# Mutating a nanobody against a LysR-type helix-turn-helix protein

The target is an HTH lysR-type domain-containing protein from Burkholderiales.

Target sequence: MINQITNLNDLRLFAEVVERGSFTAAARSLGLQTSKLSRHVRPLEKELGVRLLNRTSRNLSLTEVGRQFHLHCLA

Starting nanobody, numbered sequentially along the chain: QVQLQESGGGLEQAGDSLRLSCAASGLTSSIKASGWFRQAPGKEREFVAYISIRIGFTYYTNSVKGRFTISRDNAKNTVYLQMNSLKPEDTAVYYCARGVKILDDPETFRADYWGQGTQVTVSS

Co-folded model of the target and the binder:
């Protein structure tokens, strides 16, 4: 069993959050607790050194880099 | 420490291509991102291209999209910048950087390690 999410798993989880429009909806779709999903997706910005999601929005929204990263995840 | 050595700069004509290389040596295993930056005379250093080492995600400033490609060879600890369709506006000293972070937007960046730079000159 993988004790740490791989880069591919992190990418798929991020893409699901973007496609569903919220962490809650994505967690439901994946059969995960929302907190577990958040703990795997939010560290991606630190790993990359870039901001993917806008910090000040109540609704999920992407930065410009975040939009490009989402396209990378779909490829 | 990490040391970076750029190579491949030179004098080219508009429309030509050039490939820059950046070999890294030293303690490189902790470095997660690399990039290229450039500085034209009298201007501030500006971001050109970014690559995440493990994930392979690339990002470019708008003025080079579709013309420049950043790539990596992890076995050689080397990052490349393929520059096609060169323009006189591309004339600058090009710096390799490692530990690149894009903080708030593409124009706000930080890097931990820098090379000495290689000159690229494009005549019309």

The structures here are computed rather than measured, so every effect on binding is a prediction.

## 1. Lys101Thr/Thr108Arg

In the binder's CDR3, Lys101 rests against target Gly49, while Thr108 has no steady contact. What happens if they become threonine and arginine?

Result: The pair is predicted to be very harmful, and the starting design remains the template. The variant cannot be placed reliably. Short, branched threonine may fit poorly beside Gly49, but either mutation could be responsible.

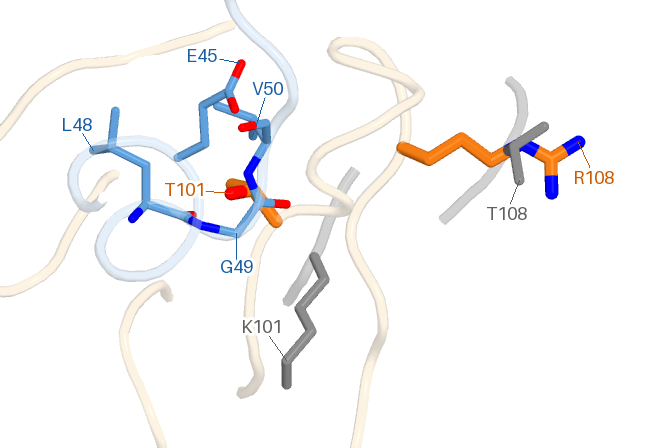
Lys101Thr/Thr108Arg overlaid on the template's pose near target Gly49, with old side chains gray, new ones orange and target residues blue. In every panel, a dashed line is a polar contact in that particular model; the description keeps to bonds found in a majority of the models.

## 2. Phe57Ser/Pro106Phe

Binder Phe57, in CDR2, lies against Val65, Gln68, Phe69 and His72 of a target helix; Pro106 in CDR3 has no lasting contact. How does serine at 57 fare with phenylalanine at 106?

Result: The prediction is severe harm, with no dependable pose. Small, polar serine probably leaves uncovered the surface the ring buried.

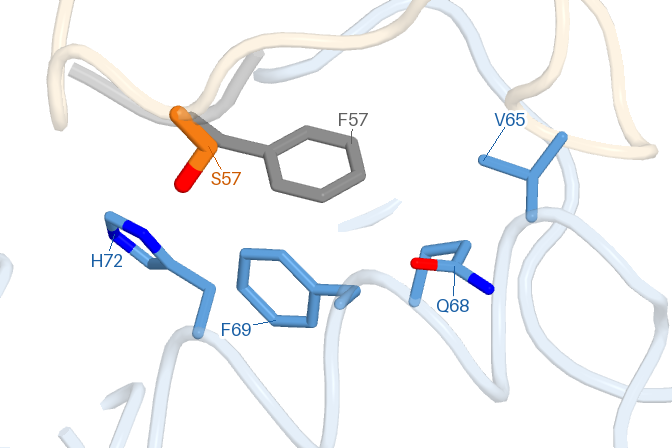
Phe57Ser overlaid on the template's pose, with target Val65, Gln68, Phe69 and His72.

## 3. Ala33Ser/Ser34Met

In CDR1, binder Ala33 grazes target Leu48, and Ser34 makes no steady contact. What do serine and methionine do here?

Result: They are predicted to be helpful, and this variant becomes the template. Ser33 still grazes Leu48, and Met34 has no steady partner. Binder Asp104 settles against target Arg51, while binder Lys32 loses its salt bridge to target Glu47. These contacts do not clearly explain the gain, which may come from better support of the loops.

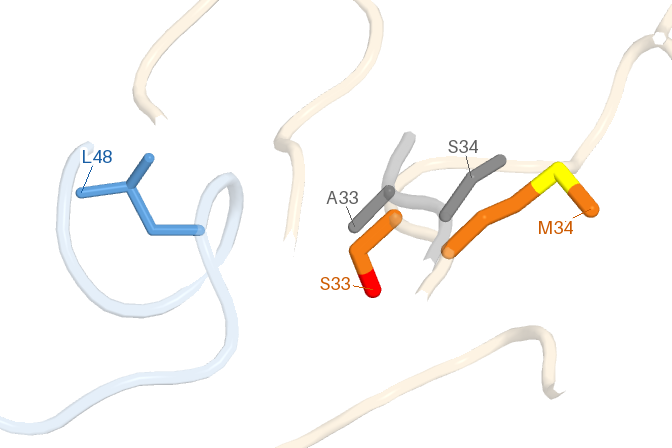
Ala33Ser/Ser34Met beside target Leu48.

## 4. Asp104Gly/Phe109Val

Binder Asp104 lies against target Arg51 and forms a salt bridge with it; Phe109, also in CDR3, has no regular contact. What follows from shrinking both?

Result: The change is predicted to be helpful, so this variant is the new template, carrying Ser33 and Met34 with it. Gly104 only brushes target Arg51 and Thr63, and Val109 has no steady contact. The salt bridge appears dispensable. CDR3 may settle more favorably, but neither mutation can be credited alone.

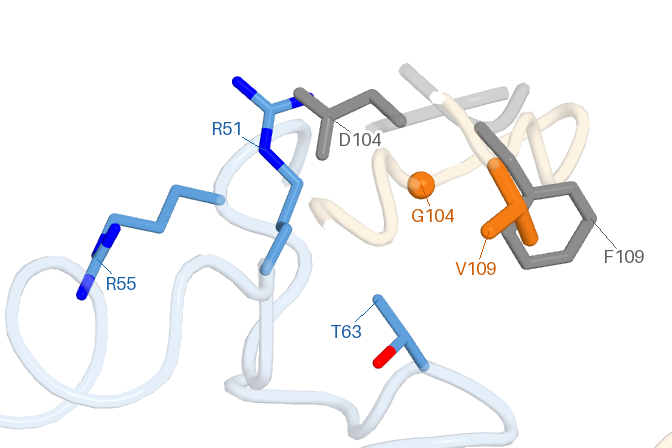
Asp104Gly/Phe109Val with target Arg51, Arg55 and Thr63.

## 5. Gly56Asn/Ile102Trp

Binder Gly56 in CDR2 skims target His72. Ile102 in CDR3 forms backbone hydrogen bonds with target Gly49 and Arg51 and nestles against Val50 and Val65. How do larger residues fare?

Result: This variant is predicted to be harmful and is dropped. Asn56 still skims His72. Trp102 keeps the Gly49 bond and leans on Arg51, but loses the Arg51 bond and both valines. Its ring is probably too bulky for that spot, and gains elsewhere, including a salt bridge from binder Arg54 to target Asp10, do not compensate.

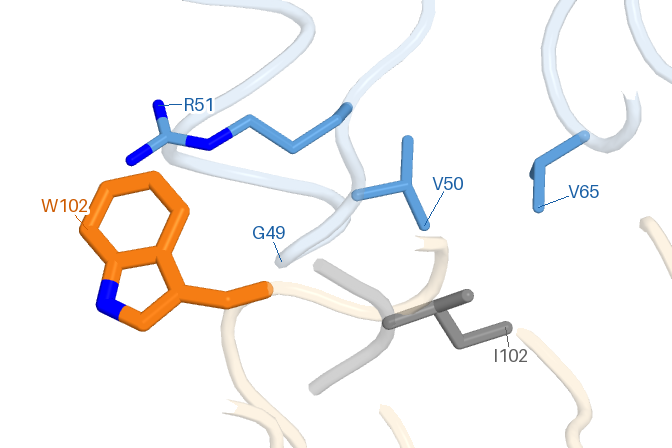
Ile102Trp with target Gly49, Val50, Arg51 and Val65.

## 6. Arg54His/Ile102Pro

Binder Arg54 in CDR2 forms a salt bridge with target Glu47, and Ile102 bonds to the target loop's backbone. What if histidine and proline replace them?

Result: Together they are predicted to be very harmful. His54 only grazes target Ile5 and Glu47. Pro102 keeps target Val50 but loses Val65 and the backbone bonds. Proline has no amide hydrogen to donate and restricts the backbone, which likely spoils the pairing.

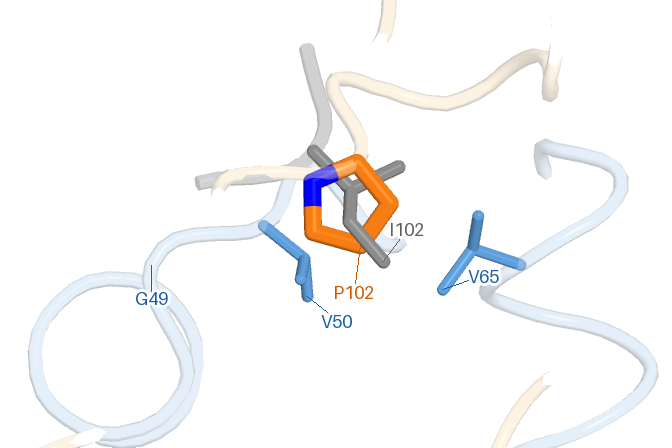
Ile102Pro with target Gly49, Val50 and Val65.

## 7. Phe57Arg/Tyr59Phe

In this template, binder Phe57 touches target Leu48 as well as the helix, and its CDR2 neighbor Tyr59 lies against target Val65 and Gln68. What comes of adding a charge at 57 and removing the hydroxyl at 59?

Result: The predicted effect is strongly harmful, leaving no credible pose. Arginine is the likelier cause, since burying a charge on a largely nonpolar patch is costly, whereas Phe59 keeps its ring.

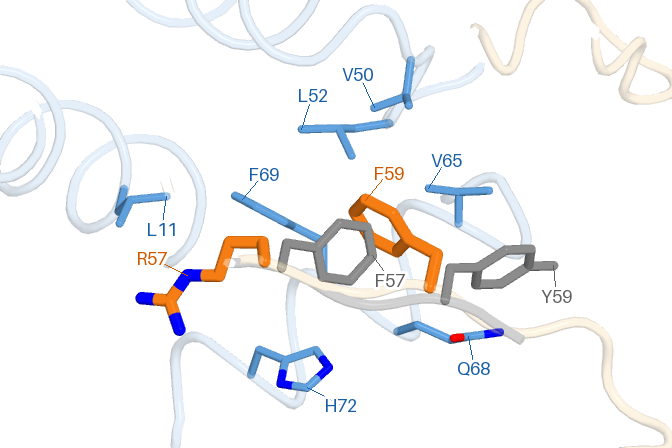
Phe57Arg/Tyr59Phe overlaid on the template's pose, with target Val65, Gln68, Phe69 and His72.

## 8. Gly104Glu/Glu107Phe

Binder Gly104 brushes target Arg51 and Thr63, while Glu107 in CDR3 has no steady partner. What do glutamate at 104 and a ring at 107 bring?

Result: The pair is predicted to be harmless but no improvement, so the template stands. Glu104 meets Thr63 without bridging to Arg51, and Phe107 grazes target Val65. Binder Ile55 gains target Leu11, while Ile102 loses its Arg51 bond. These changes may cancel out.

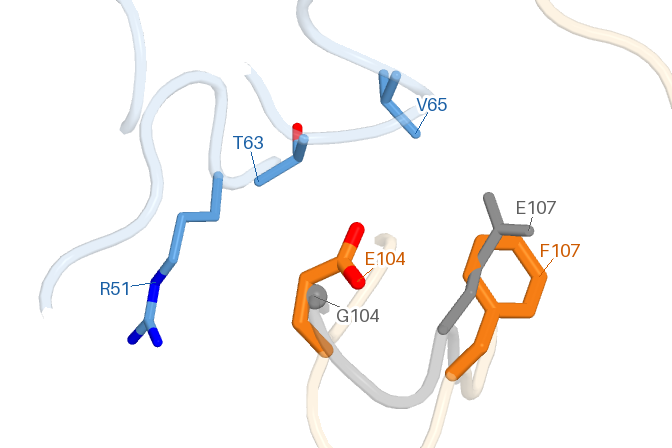
Gly104Glu/Glu107Phe with target Arg51, Thr63 and Val65.

## 9. Arg54His/Gly104Ala

Binder Arg54 pairs with target Glu47, and Gly104 lightly touches target Arg51 and Thr63. How does histidine at 54 fare alongside alanine at 104?

Result: The prediction is a harmless exchange with no clear gain, and the template is kept. His54 hydrogen-bonds to Glu47 and touches target Gln4, while Ala104 sits against Arg51 and Thr63. Histidine's acceptability here points to proline as the main problem in variant 6.

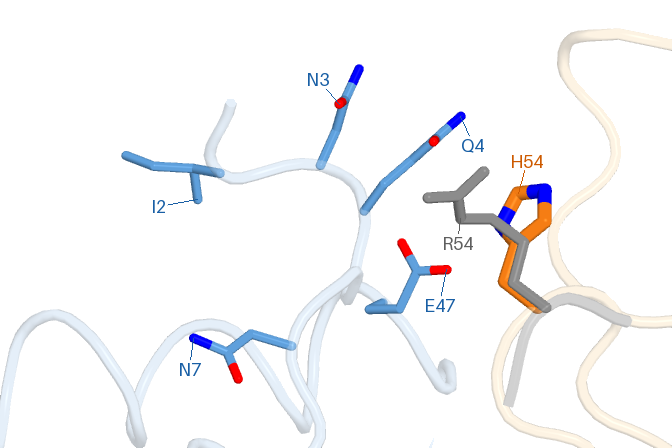
Arg54His with target Gln4 and Glu47.

## 10. Ile55Val/Phe57Met

Binder Ile55 in CDR2 rests on target Leu48, which Phe57 also reaches while covering the helix. What happens with valine and methionine, both still hydrophobic?

Result: They are predicted to be very harmful. Val55 keeps Leu48 and adds a backbone hydrogen bond to target His72. Met57 retains the helix contacts but loses Leu48. A flexible chain may be a poor substitute for a flat ring, though valine could share the blame.

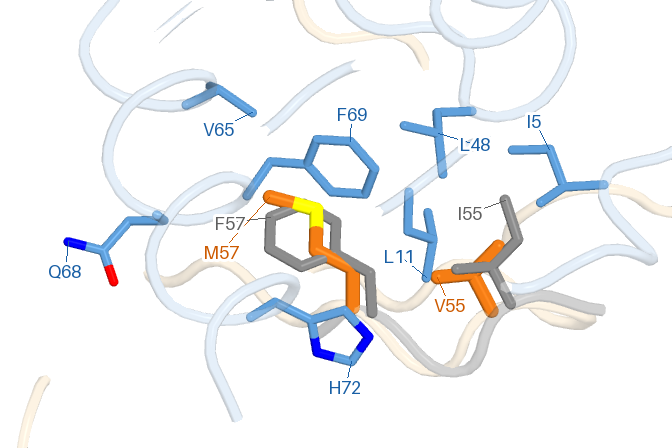
Ile55Val/Phe57Met with target Leu48, Val65, Gln68, Phe69 and His72.

## 11. Val100Asn/Lys101Leu

In CDR3, binder Val100 skims target Leu48 and Gly49, and Lys101 lies against Gly49. How do asparagine and leucine compare?

Result: This combination is predicted to be severely harmful. Asn100 skims only Gly49, and Leu101 forms a backbone bond with it. Binder Ile102 loses target Val65 and its Arg51 bond, suggesting that these neighbors help position it.

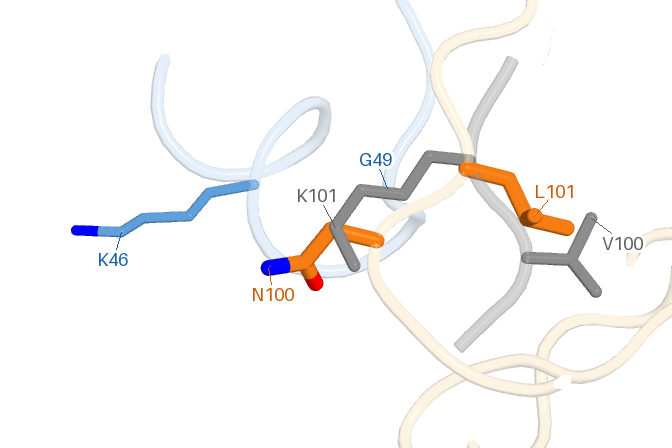
Val100Asn/Lys101Leu with target Lys46 and Gly49.

## 12. Ile55Val/Phe57Thr

Binder Ile55 and Phe57 share target Leu48, with Phe57 spanning the helix from Val65 to His72. What does a small, branched residue at each position do?

Result: Great harm is predicted, and no reliable placement emerges. Methionine retained a pose alongside the same Val55, so threonine is probably too short and polar for this patch.

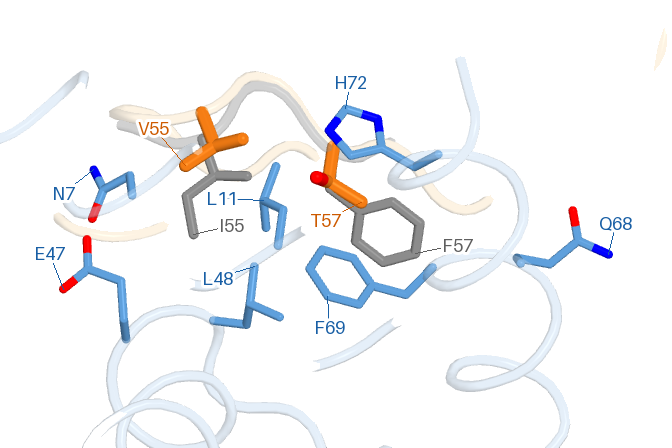
Ile55Val/Phe57Thr overlaid on the template's pose, with target Leu48, Phe69 and His72.

## 13. Ile102Pro/Gly104Phe

Binder Ile102 bonds to target Gly49 and Arg51 and touches Val50 and Val65; Gly104 brushes target Arg51 and Thr63. What if proline at 102 comes with a ring at 104?

Result: The pair is predicted to be very harmful. Phe104 lies against Arg51, but Pro102 again keeps only Val50. The repeated loss of backbone bonds strengthens the case against proline.

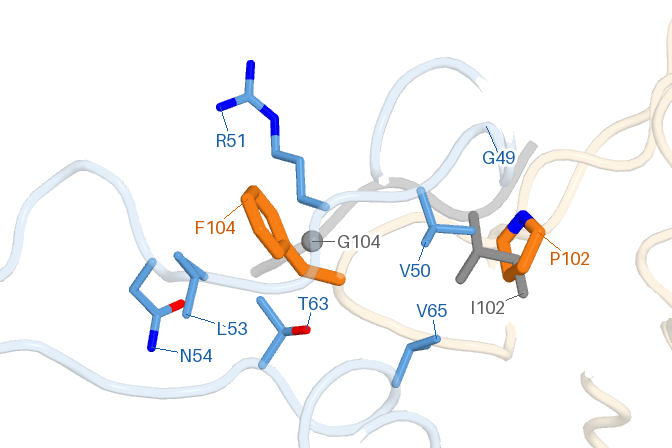
Ile102Pro/Gly104Phe with target Gly49, Val50, Arg51 and Val65.

## 14. Tyr50Lys/Ser52Gly

In CDR2, binder Tyr50 hydrogen-bonds to the backbone of target Leu48 and rests on target Val50, while Ser52 grazes Leu48. How do lysine and glycine serve?

Result: The predicted effect is highly harmful. Lys50 keeps the same partners, Gly52 loses its contact, and binder Lys65 gains a salt bridge to target Glu64. The contacts do not explain so large a loss; perhaps the ring's rigidity matters, or glycine loosens the loop.

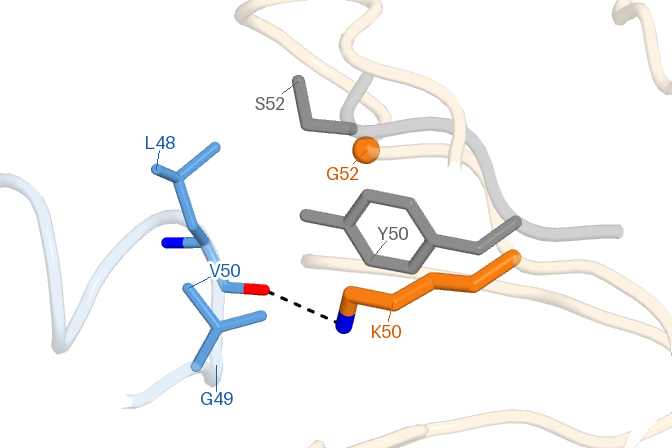
Tyr50Lys/Ser52Gly with target Leu48, Gly49 and Val50.

## 15. Lys32Asn/Phe57Leu

In this template, binder Lys32 in CDR1 lies against target Glu47 and forms a salt bridge with it, while Phe57 covers target Leu48 and the helix. What do asparagine and leucine change?

Result: They are predicted to be very harmful. Asn32 only grazes Glu47, and Leu57 keeps just target Phe69 and His72, although binder Ile55 now reaches those residues too. Both the lost charge pair and the reduced coverage could contribute.

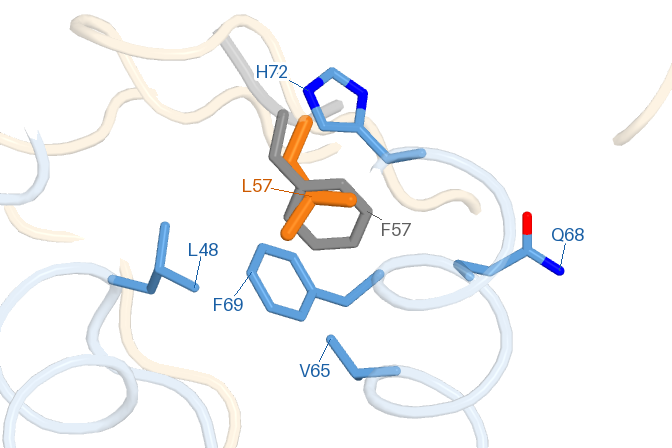
Phe57Leu with target Leu48, Val65, Gln68, Phe69 and His72.

## 16. Phe57Gln/Gly104Tyr

Binder Phe57 covers the target's nonpolar patch, and Gly104 sits lightly by target Arg51 and Thr63. What follows from glutamine at 57 and tyrosine at 104?

Result: The variant is predicted to be severely harmful, and its pose is uncertain. A polar amide probably suits the patch poorly, in line with the other polar replacements at 57, though tyrosine's effect is not isolated.

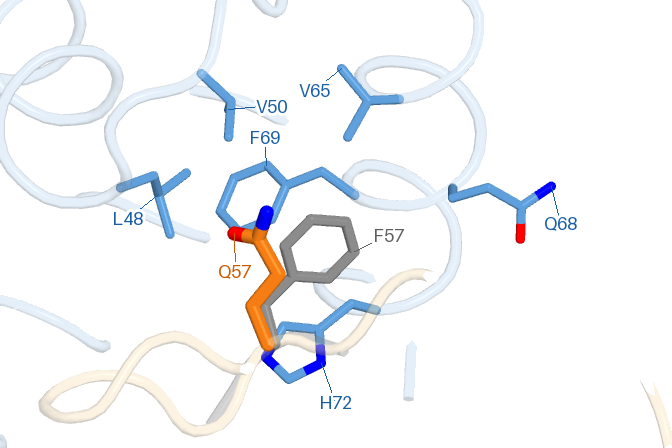
Phe57Gln overlaid on the template's pose, with target Leu48, Val65, Phe69 and His72.

## 17. Ser33Asp/Tyr59Asp

Binder Ser33 grazes target Leu48, and Tyr59 lies against target Val65 and Gln68. What does aspartate do at both sites?

Result: It is predicted to be very harmful, with no trustworthy pose. Both charges would sit beside nonpolar residues, and Asp59 may also be repelled by target Glu64.

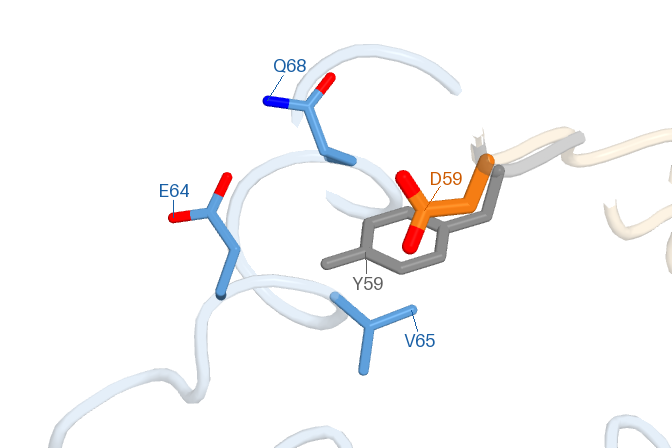
Tyr59Asp overlaid on the template's pose, with target Glu64, Val65 and Gln68.

## 18. Ile55Val/Tyr59Arg

Binder Ile55 touches target Leu48, and Tyr59 covers target Val65 and Gln68. How do valine and arginine fare together?

Result: The prediction is plainly harmful, and the template stays. Val55 shifts to target Leu11 and forms a backbone bond to His72; Arg59 hydrogen-bonds to Gln68 but leaves Val65. Binder Arg54 gains target Asn7 and Asp10, while Tyr50, Phe57 and Ile102 each lose a contact. The new polar bonds apparently fail to repay the disturbed fit.

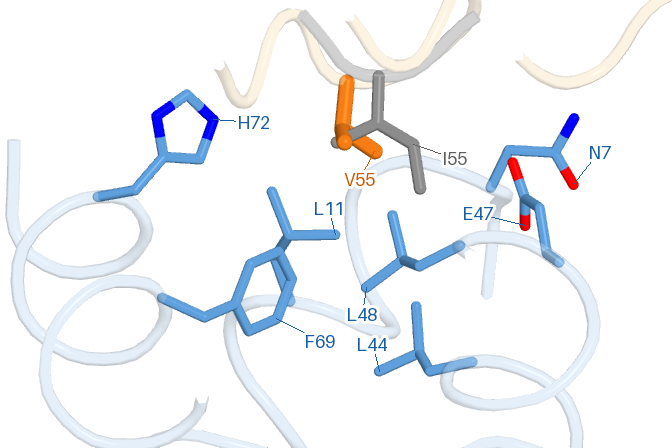
Ile55Val with target Leu11, Leu48 and His72.

## What the target wants

The best design is variant 4, carrying Ala33Ser/Ser34Met/Asp104Gly/Phe109Val. It is predicted to bind far better than the starting nanobody, with moderate confidence in the modeled interface.

Final sequence: QVQLQESGGGLEQAGDSLRLSCAASGLTSSIKSMGWFRQAPGKEREFVAYISIRIGFTYYTNSVKGRFTISRDNAKNTVYLQMNSLKPEDTAVYYCARGVKILGDPETVRADYWGQGTQVTVSS

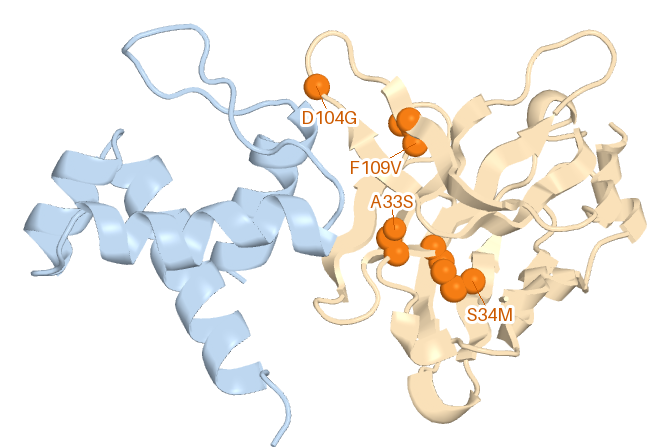
The final complex, with the target pale blue, the binder pale orange and side chains that differ from the start as orange spheres.

The predictions favor a hydrophobic, aromatic CDR2: Phe57 across target Leu48, Val65, Gln68, Phe69 and His72, Tyr59 against Val65 and Gln68, Ile55 on Leu48, and Tyr50 bonding to the Leu48 backbone beside Val50. In CDR3 they favor a medium-sized aliphatic residue, Ile102, that fits target Val50 and Val65 while pairing with the backbone of Gly49 and Arg51, with Val100 and Lys101 kept beside it. Target Glu47 is met by binder Lys32 and Arg54, although histidine can serve at 54. Binder position 104 accepts glycine, alanine or glutamate and needs no salt bridge.

The predictions argue against replacing Phe57, putting charges at binder positions 50 or 59, or placing proline or tryptophan at 102. Because mutations came in pairs, these preferences are inferences, firmest where a pattern repeats. The predicted gains came from changes at or beyond the edge of the interface, with its central residues kept.